# Nanobody design against an SRPBCC family protein

The target is an SRPBCC family protein from Actinomycetes.

Target sequence: MVRVRGSLDIARPVEEVFDFVADQRNEVRYNPAMTDSIKITDGPIGVGTRFHATILRRGKPLAVIVEYTGFDRPHLLASRSVMKGAVVTGQVRCEPVAGGGRNAPSGRASSTSSKPGPTPSD

Starting nanobody, numbered sequentially along the chain: QVQLVETGGGLVQAGGSLRLSCVASGGLSGILTIGWFRQAPGKERDFVAGIQIDSGETYYQDSVKGRFTISRDNAKNTVYLQMNSLKPEDTAVYYCKATLLGGRGPGGREDVWGRGTLVTVSS

This is the structural model for those sequences.
Amino acid sequence: MVRVRGSLDIARPVEEVFDFVADQRNEVRYNPAMTDSIKITDGPIGVGTRFHATILRRGKPLAVIVEYTGFDRPHLLASRSVMKGAVVTGQVRCEPVAGGGRNAPSGRASSTSSKPGPTPSD
Amino acid sequence: QVQLVETGGGLVQAGGSLRLSCVASGGLSGILTIGWFRQAPGKERDFVAGIQIDSGETYYQDSVKGRFTISRDNAKNTVYLQMNSLKPEDTAVYYCKATLLGGRGPGGREDVWGRGTLVTVSS
């Protein structure tokens, strides 16, 4: 099991932090390895929403299908991402935090993602 | 510099078919993906179909899956969108987009858009 964790405080209300993160298409704006992210399901973002993303790995394009498996706005987003040779599960938790600005609540987005070790079905 | 030109739009009855073409001047070399998007009046530009140029992998908006097919012809530097079983809700301006590396944009990425071609599906 490989785990990756991260956390970020944003000077916006937690609902705005969550909504920005929950729209996977926004990731191209802050992840230089992601060249494209397209929502392929219709309707509002929630459980069952799927995105097709392209990331560069060692200069080569890799397709990723991201599906949301949990959606508890504005607190929890869970996902399952499938790519050639890997399945990655992930969660983003958002919580209100004390901000630096008066009258402007801040949100914290914390992410955890997990990749199972190599599988025999490879 | 890559420029994209869409052709093949027009008026068609519901149930009919059209094939759109997106010709990439300068060729398909250096392009990561080409996609079709559409914009109906008063709506945002929505994804329709895409293809990764190196692998040939295709992907589709769920609402068009099974009706639309994206393909490429490397010899003609062209990506096609075959649209079958057309419905009035498919009426939109259809745009071709290419994503490239080595441009001047963030992370060296660049998106190039065509000018669009109008598809009208009458009932």
């Amino acid at each position: 099991m490989v785990r990756v964790r991260g956390s970020l405080d944003i000077a916006r209300p937690v609902e705005e932090v969550f909504d920005f993160v929950a729209d996977q298409r926004n990731e191209v704006r802050y992840n230089p390895a992601m060249t494209d992210s397209i929502k392929i399901t219709d309707g509002p973002i929630g459980v069952g929403t799927r995105f097709h993303a392209t990331i560069l790995r060692r200069g080569k394009p890799l397709a990723v299908i991201v599906e949301y498996t949990g959606f508890d706005r504005p607190h929890l987003l869970a996902s399952r991402s499938v790519m050639k040779g890997a399945v990655v599960t992930g969660q983003v938790r958002c919580e209100p935090v004390a901000g630096g600005g008066r009258n402007a609540p801040s949100g914290r987005a914390s992410s955890t993602s997990s990749k199972p070790g190599p599988t025999p079905s490879d | 510099q890559v420029q994209l030109v869409e052709t093949g739009g027009g008026l068609v009855q519901a149930g009919g078919s059209l094939r759109l073409s997106c010709v990439a001047s300068g060729g398909l070399s250096g392009i990561l993906t080409i996609g079709w998007f559409r914009q109906a009046p008063g709506k945002e530009r929505d994804f329709v179909a895409g293809i990764q140029i190196d692998s040939g992998e295709t992907y589709y908006q769920d609402s068009v899956k099974g009706r639309f097919t994206i393909s490429r012809d490397n010899a003609k530097n062209t990506v096609y969108l075959q649209m079958n079983s057309l419905k009035p809700e498919d009426t939109a301006v259809y745009y071709c987009k290419a994503t490239l590396l080595g441009g001047r944009g963030p992370g060296g990425r660049e998106d190039v858009w065509g000018r669009g071609t109008l598809v009208t599906v009458s009932s």

All structures and binding effects described here are computed, not measured.

## Design 1

D54Y and E57V both alter the binder's CDR2, where Asp54 grazes the target's Pro61 and Glu57 hydrogen-bonds to its His52. Do they reduce predicted affinity relative to the starting nanobody, our first reference?

Yes, they reduce it greatly, and no reliable binding pose emerges. Tyrosine adds bulk and valine cannot form the hydrogen bond, but their effects cannot be separated here.

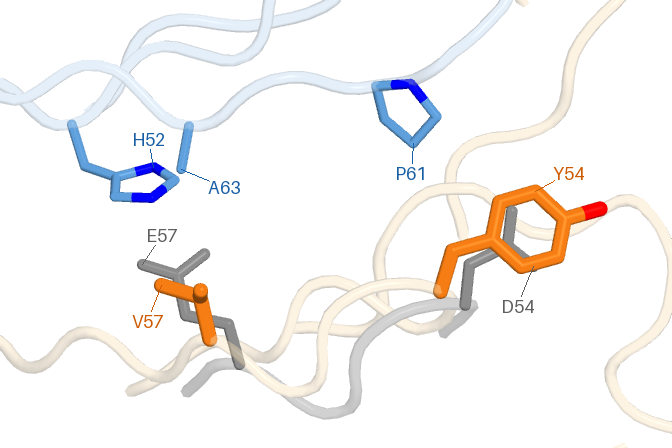
D54Y and E57V near the target's His52, Pro61 and Ala63, with old side chains in gray, new ones in orange and target residues in blue. Throughout, dashed lines are the polar contacts of just the one model drawn; a bond that most other predictions lack is treated as absent in the text.

## Design 2

The binder's Tyr59, in CDR2, rests against the target's His52. With Y59N, is predicted binding increased, decreased or unchanged?

Sharply decreased, with no convincing pose. A small, polar asparagine probably cannot replace the broad surface that an aromatic ring offers histidine.

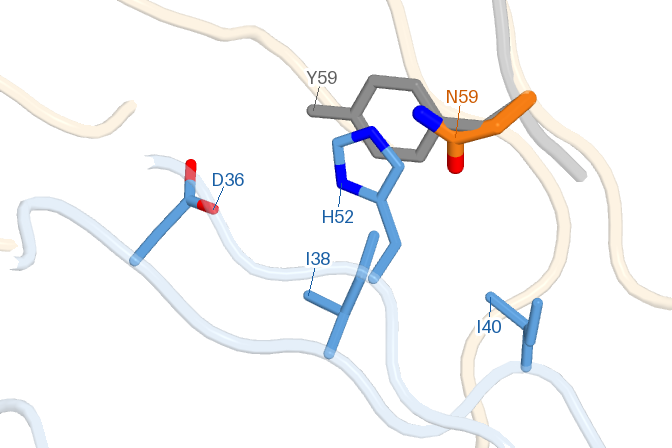
Y59N beside the target's Asp36, Ile38, Ile40 and His52.

## Design 3

In the binder's CDR3, Arg109 lies against the target's Thr35. After R109I, is the binder predicted to attach better?

No, it attaches far less well, and its placement becomes uncertain. Isoleucine offers a hydrophobic surface, so the loss suggests that arginine's reach or charged tip matters.

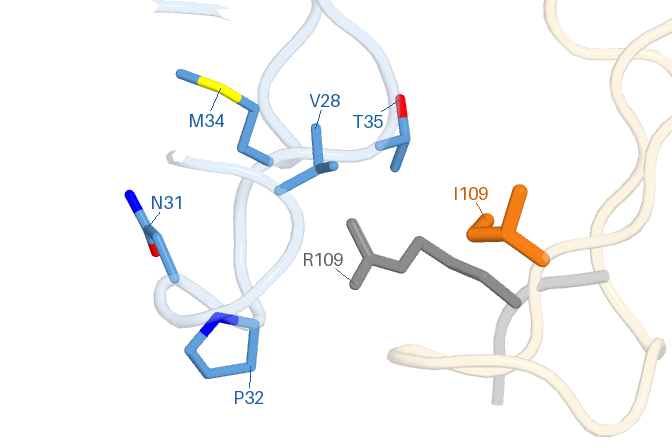
R109I near the target's Val28, Pro32, Met34 and Thr35.

## Design 4

R109A trims the same binder arginine, which touches the target's Thr35, to a methyl group. Does it bring about stronger predicted binding than the reference?

No, binding weakens drastically, again without a trustworthy pose. Alanine is unlikely to crowd anything, which points to the loss of arginine itself as the problem.

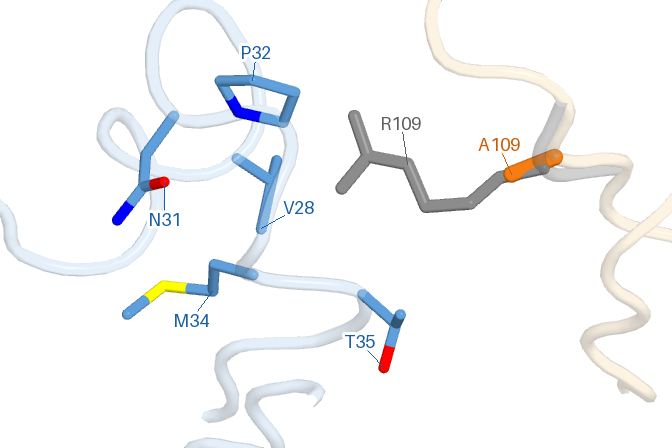
R109A, laid onto the earlier design's pose, near the target's Val28, Pro32, Met34 and Thr35.

## Design 5

L32V shortens a leucine in the binder's CDR1 that packs against the target's Thr35. You need a binder predicted to be at least as good as the reference. Does this one clear that bar?

Yes, and surpasses it. Val32 only brushes the target's Thr35, Thr54 and Pro61, but the binder's Thr33 gains a hydrogen bond to target Asp36, and its Thr99 now meets target Thr35. The smaller side chain may let its neighbors settle closer to that strand. L32V is carried forward into the new reference.

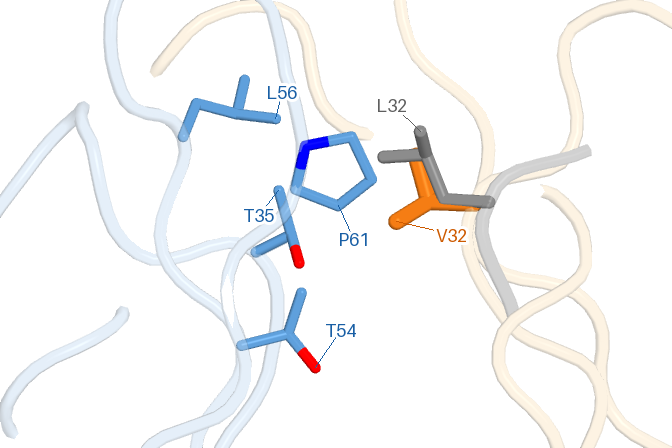
L32V among the target's Thr35, Thr54, Leu56 and Pro61.

## Design 6

In this reference, the binder's Arg109 hydrogen-bonds to the backbone of the target's Val28 and Met34, and packs against both and Thr35. Does R109Q confer improved recognition in the prediction?

No, recognition worsens severely, leaving no dependable pose. Glutamine can donate hydrogen bonds, but it is shorter and neutral, and probably cannot span the same backbone groups.

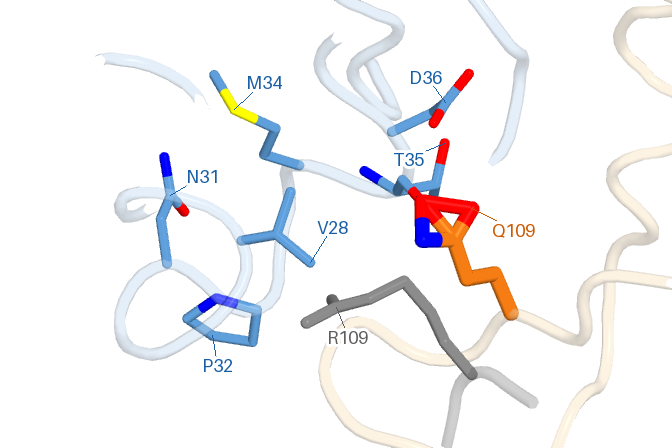
R109Q near the target's Val28, Pro32, Met34, Thr35 and Asp36.

## Design 7

G107L adds a side chain in the binder's CDR3, where Gly107 just skims the target's Pro32. Does it reduce predicted affinity?

No, it leaves it about as is. Leu107 packs against that proline, and binder Asp54 against target Pro61. However, binder Thr99 loses its packing on target Thr35, as does binder Arg109 on target Val28. Gains and losses may cancel, and the reference stays.

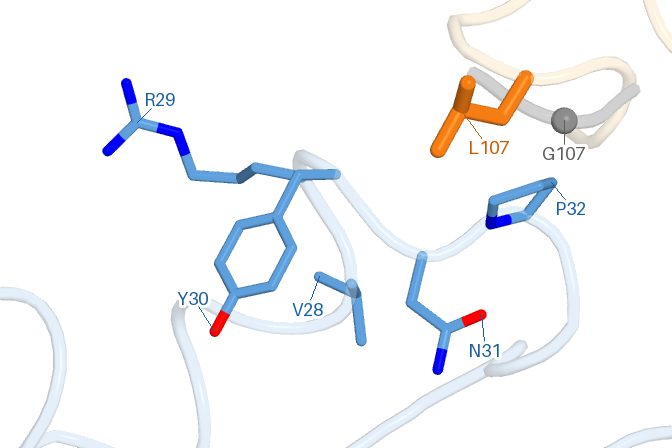
G107L beside the target's Val28, Arg29 and Pro32.

## Design 8

R109E reverses the charge of the binder residue that touches the target's Thr35 and bonds to the backbone of its Val28 and Met34. Does predicted binding increase, decrease or stay unchanged?

It decreases steeply, and no credible pose is found. Backbone carbonyl oxygens need hydrogen-bond donors, which arginine supplies and a charged glutamate cannot.

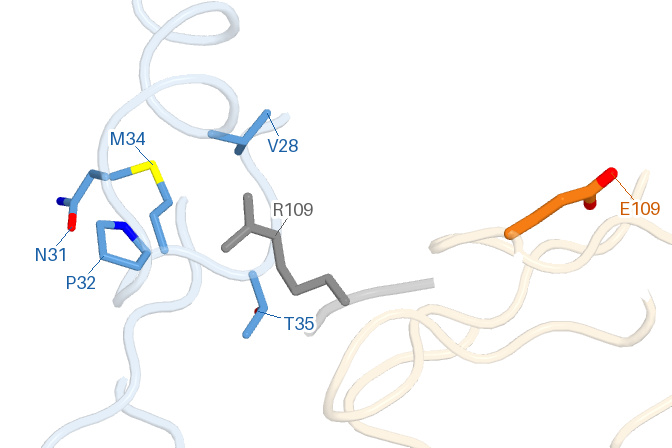
R109E, laid onto the earlier design's pose, near the target's Val28, Pro32, Met34 and Thr35.

## Design 9

Y59L puts leucine in place of the binder tyrosine that leans on the target's His52. Can you say whether the binder is now predicted to attach better?

No, it attaches much less well, with no settled pose. Since leucine fares as poorly as asparagine, hydrophobicity alone seems insufficient, and the flat ring may be what counts.

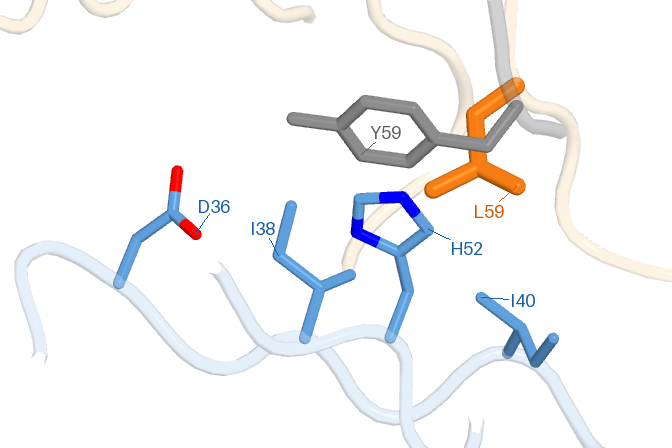
Y59L beside the target's Asp36, Ile38, Ile40 and His52.

## Design 10

Y59V replaces the same binder ring, next to the target's His52, with a short, branched side chain. Does stronger predicted binding result?

No, binding weakens, though less drastically. Val59 still touches target His52, but binder Glu57 loses its hydrogen bond to that histidine, and binder Arg109 stops packing on target Val28. Valine seems a partial substitute for the ring, though the contacts do not explain why it outdoes leucine.

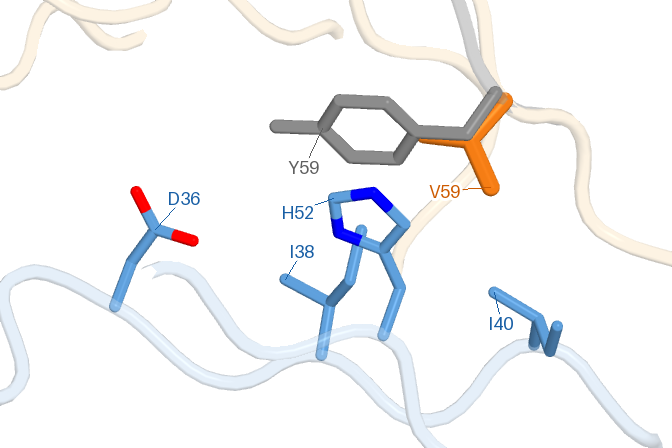
Y59V beside the target's Asp36, Ile38, Ile40 and His52.

## Design 11

The binder's Gln52, in CDR2, makes only glancing contact with the target's Thr54, Pro61, Leu62 and Ala63. Is the Q52I variant predicted to at least match the reference?

Yes, and it does better. Ile52 packs against target Pro61 and Ala63, nonpolar strand residues that likely suit a hydrocarbon better than an amide. Binder Val32 also closes on target Thr35, and binder Asp54 on target Pro61. The hydrogen bond from binder Glu57 to target His52 disappears, so it seems dispensable. Q52I joins L32V in the reference.

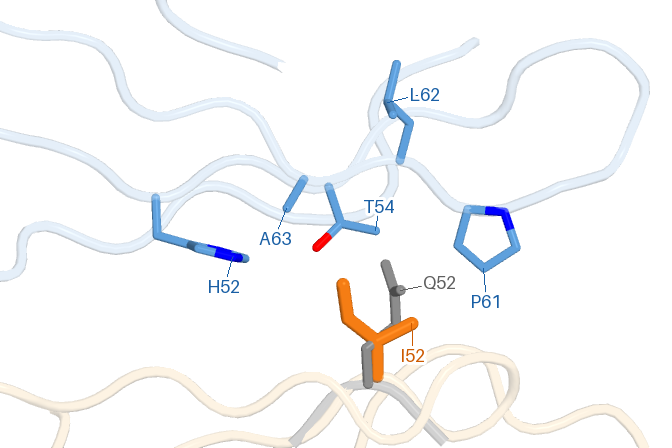
Q52I among the target's His52, Thr54, Pro61, Leu62 and Ala63.

## Design 12

The binder's Asp54 now sits against the target's Pro61. Does D54V improve predicted recognition of the target?

No, recognition worsens. Val54 hardly reaches the proline, and binder Ile52 loses its packing on target Ala63. Aspartate may help hold CDR2 in a shape that presents the isoleucine well.

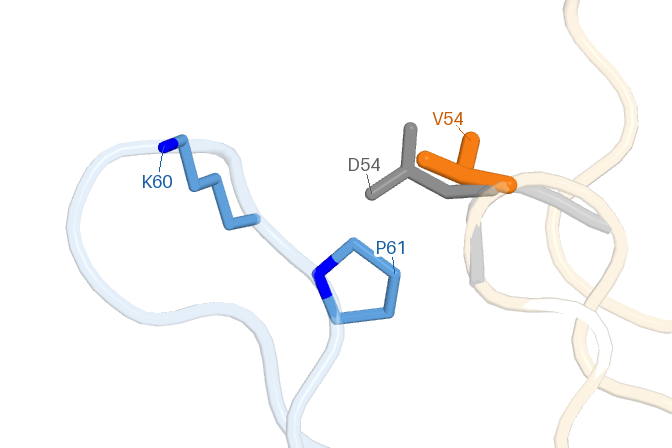
D54V beside the target's Lys60 and Pro61.

## Design 13

E57M is combined with R109Q. Binder Glu57 scarcely touches target Ala63, while binder Arg109 hydrogen-bonds to the backbone of target Val28, Pro32 and Met34 and packs on Met34 and Thr35. Does the pair reduce predicted affinity?

Yes, it reduces it, although a pose survives. Met57 remains just as marginal a contact. Gln109 packs on target Thr35 and bonds to its backbone, but makes none of arginine's bonds. That loss is a plausible cause, given design 6, though methionine's share is unknown.

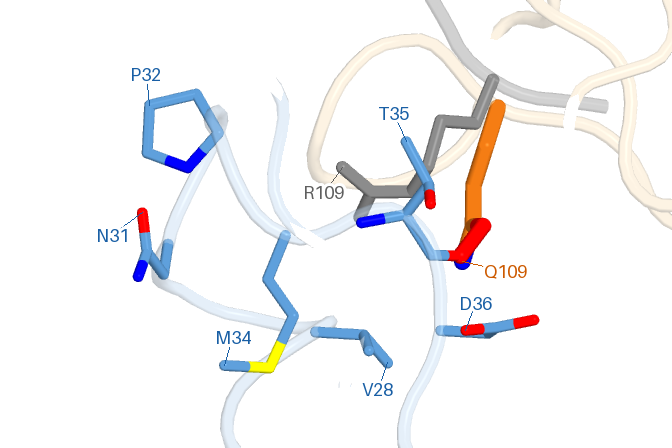
R109Q near the target's Val28, Pro32, Met34, Thr35 and Asp36.

## Design 14

Pro106, in the binder's CDR3, lightly touches Val28 and Arg29 in a target helix. Would you class predicted binding after P106D as increased, decreased or unchanged?

Essentially unchanged. Asp106 finds no lasting contact, even with the positively charged target Arg29. Binder Arg109 loses its backbone bonds to target Val28 and Met34 at no clear cost, so those particular bonds cannot fully explain arginine's value. The mutation is not kept.

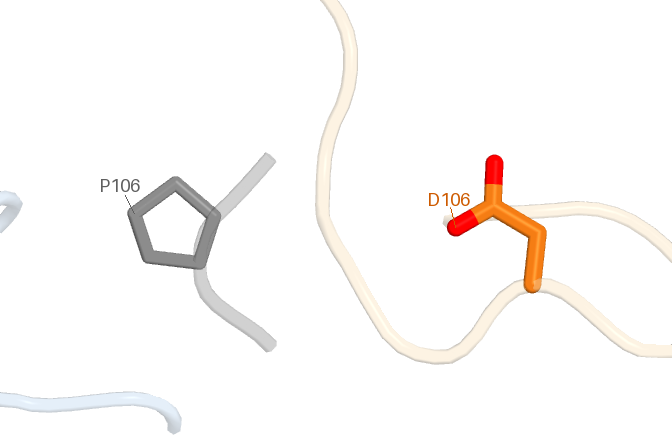
P106D, with the old binder laid onto the new pose and no target residue close enough to draw.

## Design 15

T99V and E110Y both lie in the binder's CDR3. Thr99 packs against the target's Thr35, while Glu110 has no stable contact with the target. Is the binder predicted to attach better with these mutations?

Yes, it attaches better. Val99 packs against target Thr35 and Asp36. Binder Lys97 regains a salt bridge to that aspartate, present in the starting design, as binder Thr33 loses its hydrogen bond to it. Tyr110 makes no persistent target contact.

Swapping threonine's hydroxyl for a methyl may improve the fit, and removing glutamate's charge may free the lysine, but neither mutation is tested alone. Both are carried forward.

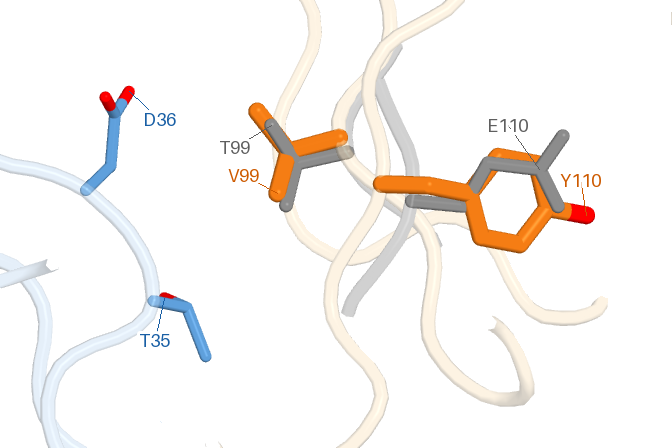
T99V and E110Y, shown with the target's Thr35 and Asp36.

## Design 16

The binder's Pro106 now packs against the target's Arg29. Does P106A bring about stronger predicted binding than the reference?

No, binding roughly matches the reference, which stays in place. Ala106 keeps no regular contact with the target. With aspartate also tolerated here, this contact appears to contribute little.

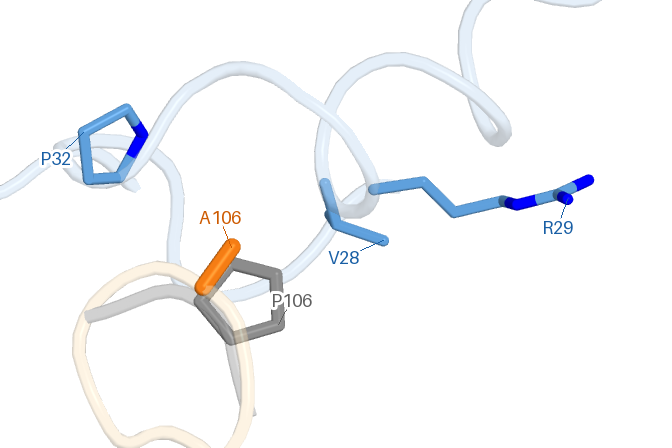
P106A near the target's Val28, Arg29 and Pro32.

## Design 17

V32A and R109K shorten two binder side chains: Val32, which rests on target Pro61, and Arg109, which rests on target Thr35. Does this variant clear the bar of equaling the reference in predicted binding?

No, it falls short. Ala32 only grazes the proline, and Lys109 holds no steady contact. Binder Ile52 gains packing on target His52, while binder Leu101 shifts from target Leu56 to Pro61. Alanine may be too small, or positive charge alone may not replace arginine's broad tip. The paired mutations leave this open.

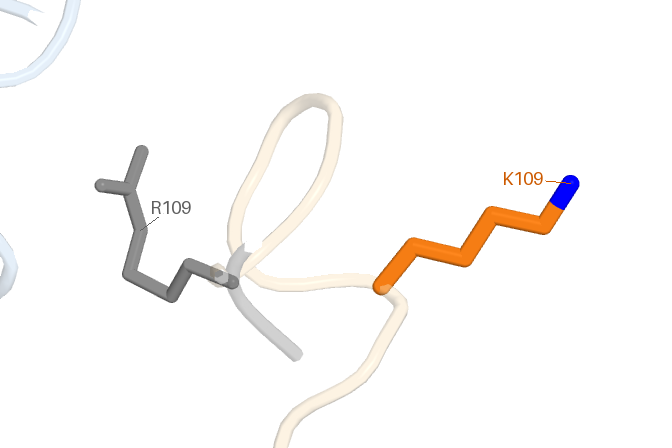
R109K, with the old binder laid onto the new pose and no target residue close enough to draw.

## What the predictions favor

The best overall is design 15, carrying L32V, Q52I, T99V and E110Y. It is predicted to bind far better than the starting nanobody, with a confidently modelled interface.

Final sequence: QVQLVETGGGLVQAGGSLRLSCVASGGLSGIVTIGWFRQAPGKERDFVAGIIIDSGETYYQDSVKGRFTISRDNAKNTVYLQMNSLKPEDTAVYYCKAVLLGGRGPGGRYDVWGRGTLVTVSS

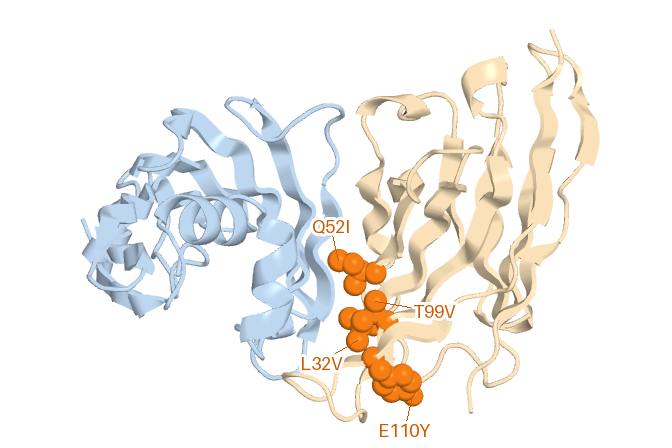
The final complex, with the target in pale blue, the binder in pale orange and side chains that differ from the start as orange spheres.

The predictions favor compact hydrophobic side chains against the target's strands. Binder Val32 and Ile52 cover target Pro61, with Ile52 also reaching Ala63. Binder Val99, introduced together with Tyr110, covers target Thr35 and Asp36.

Several original binder residues are best kept: aromatic Tyr59 against target His52, long, positively charged Arg109 at target Thr35, and Asp54 beside target Pro61.

Other modelled contacts are never tested by mutation. In the binder's framework, Phe37 and Phe47 cover target Ile38, and Phe47 also meets Ile40. Binder Gln61 packs on target Ile40 and hydrogen-bonds to Asp42. Binder Asp62 pairs backbones with target Ile40, touches Thr41 and forms a salt bridge with Arg50. In CDR3, Lys97 offers a positive charge to target Asp36, and Leu101 a hydrophobic partner to target Leu56.

The predictions argue against replacing binder Arg109, removing the ring at binder position 59, or putting valine at binder position 54. The changes tried at binder positions 106 and 107 are tolerated but bring no predicted gain.